# Tuning a minibinder against FtsE

The target is the cell division ATP-binding protein FtsE.

Target sequence: MPNVVEARDLSLSYEKGHTVIEKANFNIRKGEFVFITGPSGSGKSTLLKSMYGSIKPTFGLLKVGELDLNTVSTSNLQELRTHLGIVFQDYKLVNEWTVAKNVALPLMIAGYSMDLQQTQVQRLLKHVKLGDYANRYPFELSGGEQQRVGVARALAKNPMMILADEPTGNLDDYSSNVIWDLLENACVQLQTTVVVVTHKIPMVFSLPYRHLILENKGVYEVH

Starting minibinder sequence: MTIQELAEQGNYVEAKKRLDEAYENGMDKKVFQEQAKEILLIMIKQGIDNMTEDDIKVLASVAIDAEELDKEVLQKGYKLLYLAKLAQ

Every structure and binding effect described here is a computed prediction, not a measurement.

## Round 1: A60->L/L83->A

Binder A60, in helix 4, rests against the target's W97 and makes a backbone hydrogen bond to it. Binder L83, in helix 5, lies against target Q78 and R81. Changing both is predicted to be harmful, so the starting design remains the incumbent, the best design so far.

The new L60 only grazes W97, and A83 hardly reaches R81. Binder I64 also loses W97, and binder E67 loses its salt bridge to target K101. Leucine may be too bulky at one site, or alanine too short at the other.

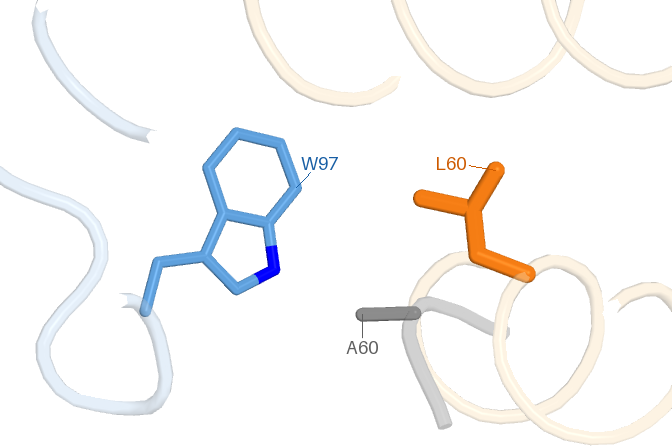
A60->L beside target W97, with the old binder laid onto the new pose, the old side chain in gray, the new one in orange and the target in blue. In every panel, a dashed line is a polar contact in that particular model; the text follows the consensus of the predictions, so the two can differ.

## Round 2: K71->T/Q75->G

In helix 5, binder K71 just brushes target G111, while binder Q75 sits against G111 and hydrogen bonds to the backbone of target I109. The pair is expected to hurt and is dropped.

The variant cannot be placed reliably on the target. Glycine removes the hydrogen-bonding side chain and tends to loosen helices, a plausible cause, although threonine may contribute.

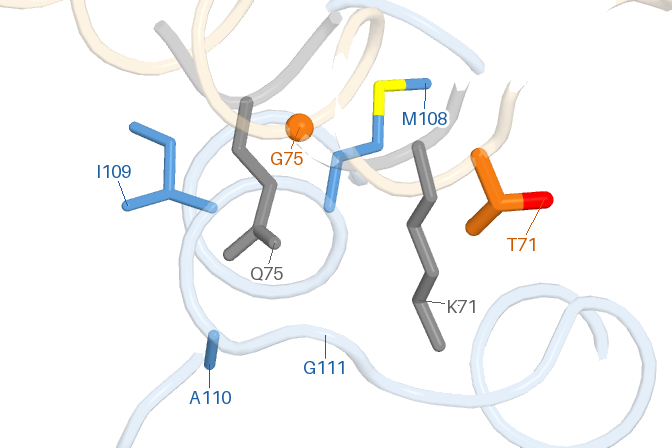
K71->T/Q75->G with target M108, I109, A110 and G111.

## Round 3: A60->L/Q75->S

This round alters both the binder alanine against target W97 and the glutamine that bonds to the backbone of target I109. The combination is predicted to be very harmful, and the incumbent stays.

No trustworthy binding pose emerges. Leucine may crowd W97, and serine may be too short to reach the target backbone.

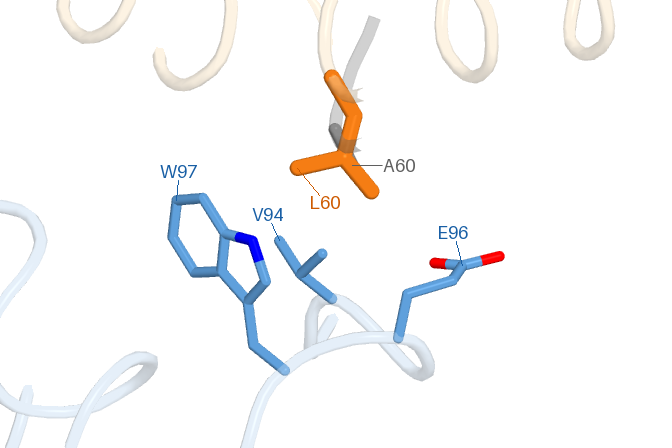
A60->L with target V94, E96 and W97.

## Round 4: A60->R/Q75->L

The same binder positions, facing target W97 and I109, now receive arginine and leucine. These mutations are expected to hurt badly, and neither is kept.

With the complex again uncertain, only general chemistry offers a reason: arginine needs far more room than alanine, and a leucine side chain cannot hydrogen bond.

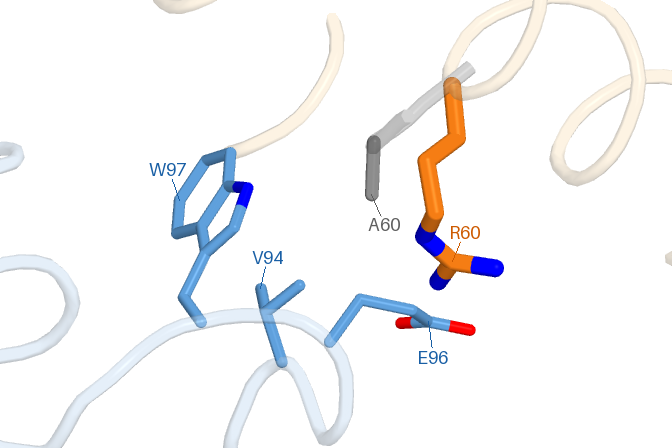
A60->R with target V94, E96 and W97.

## Round 5: E67->D/K79->L

Binder E67, in a loop, forms a salt bridge with target K101, and binder K79 leans on target I109. The swaps are predicted to be harmless but bring no gain, so the incumbent stands.

The shorter D67 scarcely reaches K101. L79 keeps I109 and adds target Q78, while binder Y78 also meets I109. Extra packing may offset the weakened charge pair, or both changes may matter little.

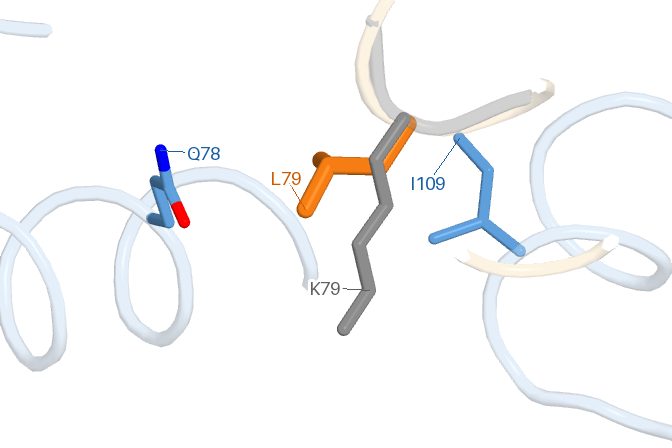
K79->L with target Q78 and I109.

## Round 6: L81->P/L86->I

Both leucines belong to the binder's helix 5. L81 touches target V94 and W97, and L86 nestles among target Y52, R81, I86 and F88. Replacing them is predicted to be severely harmful, and the incumbent is unchanged.

There is no dependable pose to inspect. Proline probably disrupts the helix, and isoleucine, which branches close to the backbone, may fit the pocket poorly.

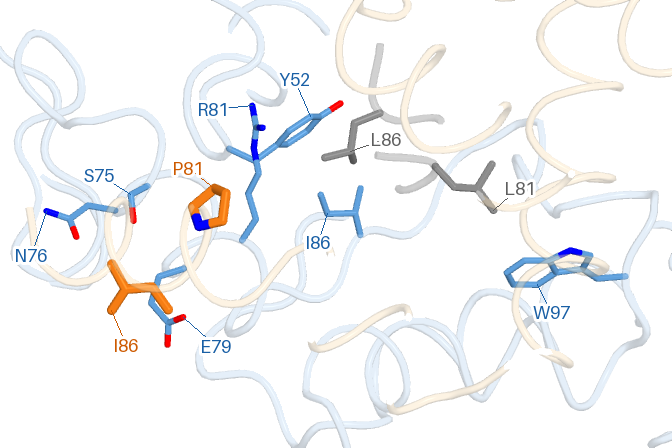
L81->P/L86->I laid onto the earlier design's pose, with target residues including Y52, R81, I86 and W97.

## Round 7: K71->L

Binder K71, which makes only glancing contact with target G111, changes alone. Leucine here is expected to hurt a great deal, so lysine stays.

The variant finds no convincing placement on FtsE. The lysine's faint contact does not explain so large an effect.

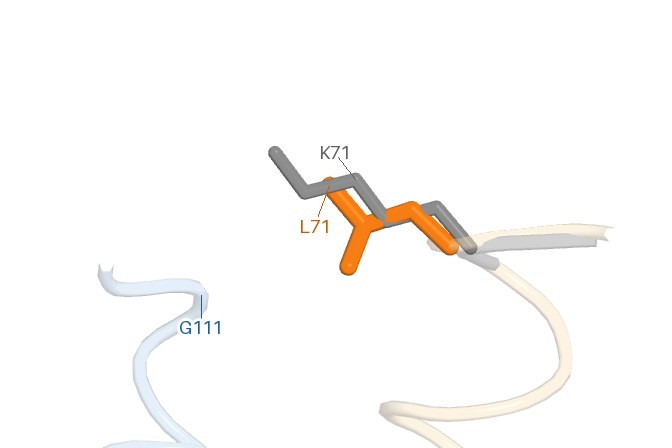
K71->L with target G111.

## Round 8: L83->Q

Binder L83, lying against target Q78 and R81, becomes a polar glutamine. This is expected neither to help nor to hurt, and it is not adopted.

Q83 keeps the contact with Q78, and binder L86 gains a backbone hydrogen bond to target S54. With such polar neighbors, position 83 apparently does not need a hydrophobic side chain.

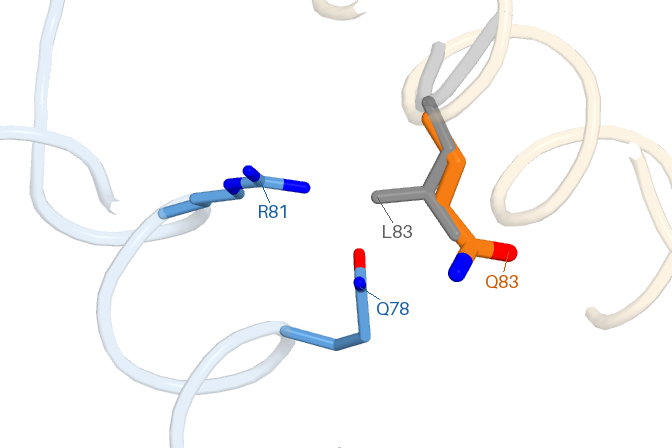
L83->Q with target Q78 and R81.

## Round 9: D54->E

Binder D54 sits in helix 4 and has no lasting contact with FtsE. Lengthening it is predicted to be harmless, with no benefit, and the incumbent holds.

E54 likewise makes no stable contact, which probably explains the flat result. Binder K85 loses its contact with target V94 at no evident cost.

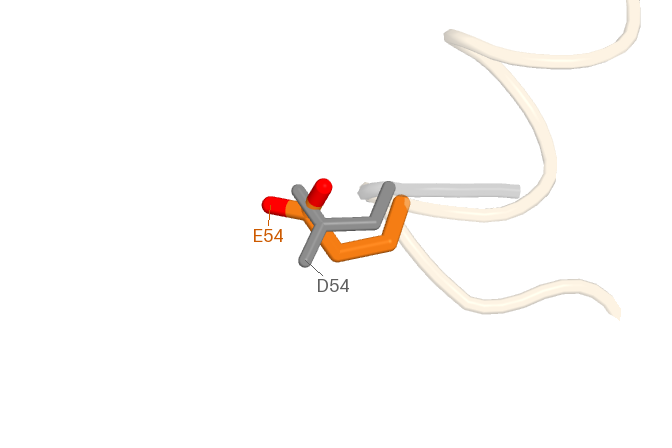
D54->E, with no target residue near enough to draw.

## Round 10: L86->R

Arginine replaces the binder leucine enclosed by target Y52, R81, I86 and F88. The mutation is predicted to be highly harmful and is discarded.

No reliable complex results. The likely trouble is a long, positively charged side chain entering a largely hydrophobic pocket that already has R81 beside it.

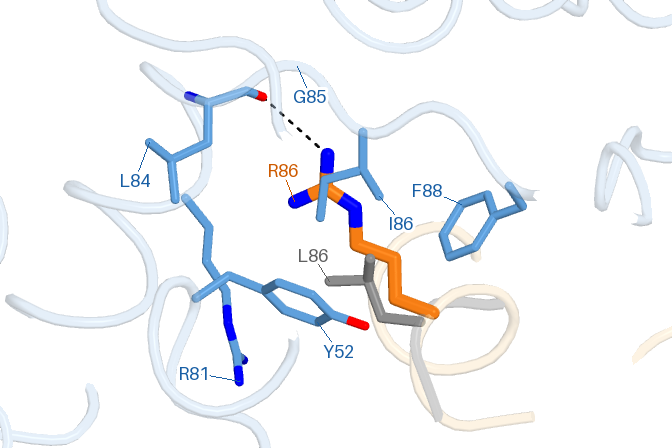
L86->R with target Y52, R81, L84, G85, I86 and F88.

## Round 11: L83->Q/K85->I

Binder L83 contacts target Q78 and R81, while binder K85 touches target V94 and hydrogen bonds to the backbone of target L93. Together the mutations are expected to help greatly, and this variant becomes the incumbent.

I85 settles against target F88 and K92, and Q83 hydrogen bonds to Q78. Binder L86 gains a backbone hydrogen bond to target S54, binder Q75 shifts its packing from target G111 to I109, and binder L81 leaves V94.

Since L83->Q alone is neutral in round 8, isoleucine probably drives the gain, perhaps with the glutamine's support. A compact hydrophobic side chain should suit the ring of F88 and the hydrocarbon stem of K92 better than another positive charge does.

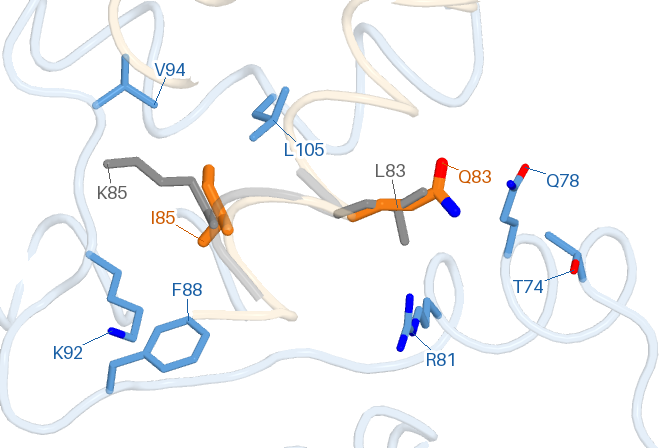
L83->Q/K85->I with target residues including Q78, R81, F88, K92 and V94.

## Round 12: I64->W

Binder I64, in helix 4, lies against target W97 and K101. Tryptophan in its place is predicted to be very harmful, so the incumbent keeps isoleucine.

W64 touches the same residues, and binder Q83 adds contact with target R81. These contacts do not account for the loss, though the large ring may be awkward to accommodate.

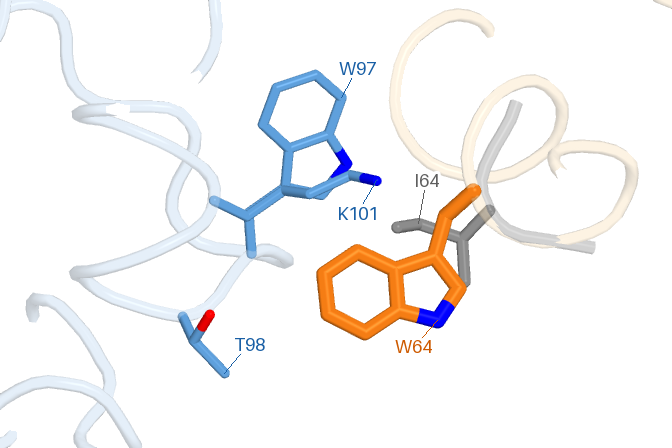
I64->W with target W97, T98 and K101.

## Round 13: L81->F

In the incumbent, binder L81 rests on target W97. Phenylalanine is expected to hurt substantially and is not carried forward.

F81 reaches target V94, W97 and L105, and binder Q88 gains a backbone hydrogen bond to target K49. However, binder I85 loses target F88 and K92, and binder K57 loses target E96. The bigger ring seems to make its own contacts at the expense of more useful ones.

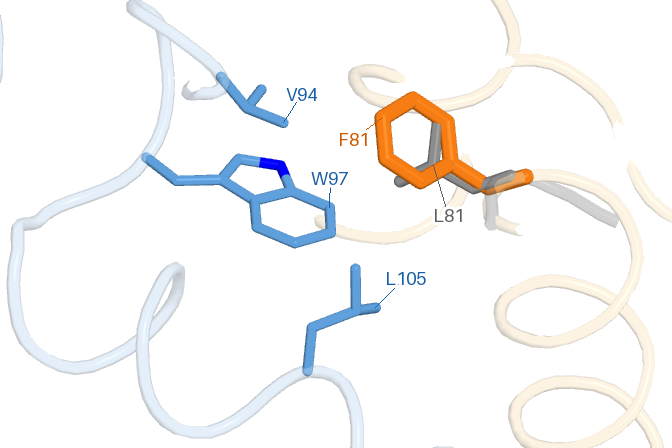
L81->F with target V94, W97 and L105.

## Round 14: A63->L

Binder A63, in helix 4, makes no consistent contact with the target. Leucine here is predicted to be very helpful and joins the incumbent.

L63 reaches target W97, and binder Y78 picks up target I109. The longer side chain probably fills unused space beside the tryptophan. By contrast, binder positions 60, 64 and 81 already touch W97 before they are enlarged.

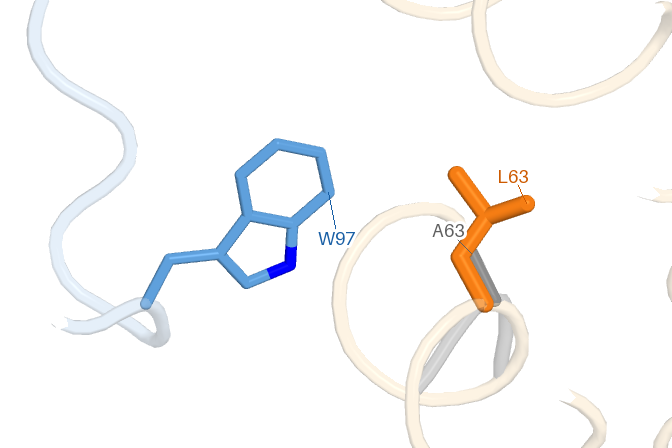
A63->L with target W97.

## Round 15: V31->E

Binder V31 lies in helix 3 and has no regular partner on FtsE. A switch to glutamate is predicted to be neutral, leaving the incumbent in place.

E31 does not engage the target either, so its charge probably has little to act on. Binder Y78 slips off target I109 without apparent penalty.

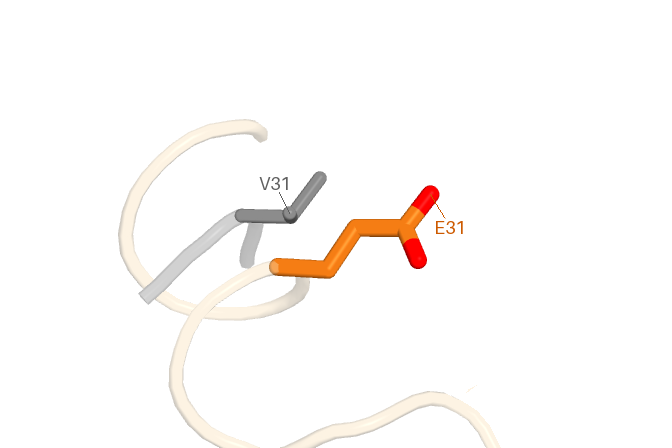
V31->E, with no target residue close enough to show.

## Round 16: Q83->D/A87->L

In the current incumbent, binder Q83 touches target Q78 and R81 and hydrogen bonds to the latter. Binder A87 has no persistent contact. The double mutation is expected to make little difference and is not retained.

D83 forms a salt bridge with R81 and a hydrogen bond with Q78, while L87 meets target S54. Binder Y82 gains a hydrogen bond to the backbone of target L84, but binder L86 loses its bond to S54. That loss, or the cost of stripping water from aspartate, may cancel the gains.

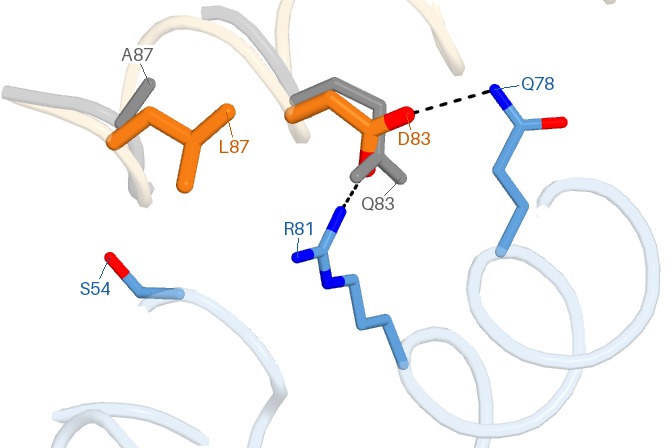
Q83->D/A87->L with target S54, Q78 and R81.

## Round 17: S61->K

Binder S61, in helix 4, only skims target E96. Lysine is predicted to be helpful, and the variant takes over as incumbent.

K61 lies against E96, while binder Y78 loses contact with target I109. Longer reach and a positive charge near an acidic residue are plausible reasons for the gain, although no salt bridge is modelled.

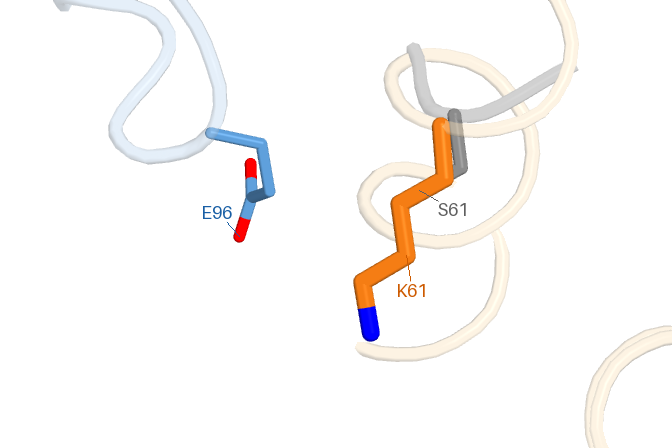
S61->K with target E96.

## Round 18: I64->E/L86->R

Binder I64 touches target W97. Binder L86 fills the pocket of target Y52, R81, I86 and F88 and makes a backbone hydrogen bond to target S54. Putting charges at both positions is expected to hurt, so the incumbent stays.

E64 keeps W97 and forms a salt bridge with target K101. R86 contacts Y52 and I86 and makes hydrogen bonds involving backbone atoms with target Y52, R81 and L84, but it loses F88 and sits near the like charge of R81. Binder Y82 gains target L105 and R153, while binder Q83 loses target Q78. Round 10 makes arginine the likelier culprit, though E64 is never tested alone.

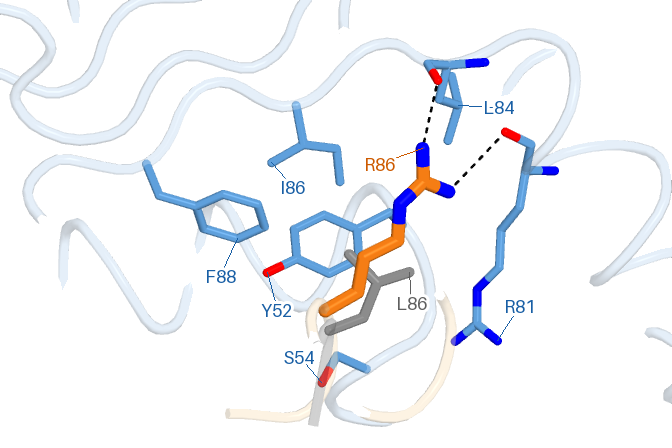
L86->R with target Y52, S54, R81, L84, I86 and F88.

## The best design and what FtsE wants

The best design comes from round 17. It carries S61->K/A63->L/L83->Q/K85->I and is predicted to bind far better than the starting design.

Its sequence: MTIQELAEQGNYVEAKKRLDEAYENGMDKKVFQEQAKEILLIMIKQGIDNMTEDDIKVLAKVLIDAEELDKEVLQKGYKLLYQAILAQ

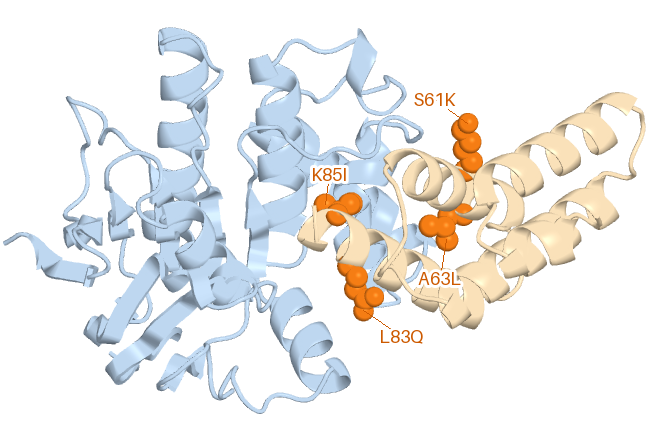
The whole final complex, with the target in pale blue, the binder in pale orange and side chains that differ from the start as orange spheres.

The predictions favor a snug hydrophobic surround for target W97, built from binder A60, L63, I64, Y78 and L81. They also favor aliphatic side chains further along helix 5: binder I85 against target F88 and K92, and binder L86 among target Y52, R81, I86 and F88.

Around these patches, they favor lysine at binder position 61, beside target E96, and keeping binder K71, for reasons that remain unclear. The best design also retains binder Q75, bonded to the backbone of target I109, and binder E67, paired with target K101, though neither is changed in isolation. Binder position 83 accepts leucine or a polar residue.

The predictions argue against tryptophan at binder position 64, phenylalanine at 81 and arginine at 86. Judging only from paired mutations, bulk at 60, loss of glutamine at 75 and proline in helix 5 also look unfavorable. Around target W97, added size is favored where a side chain falls short of the ring and disfavored where one already touches it.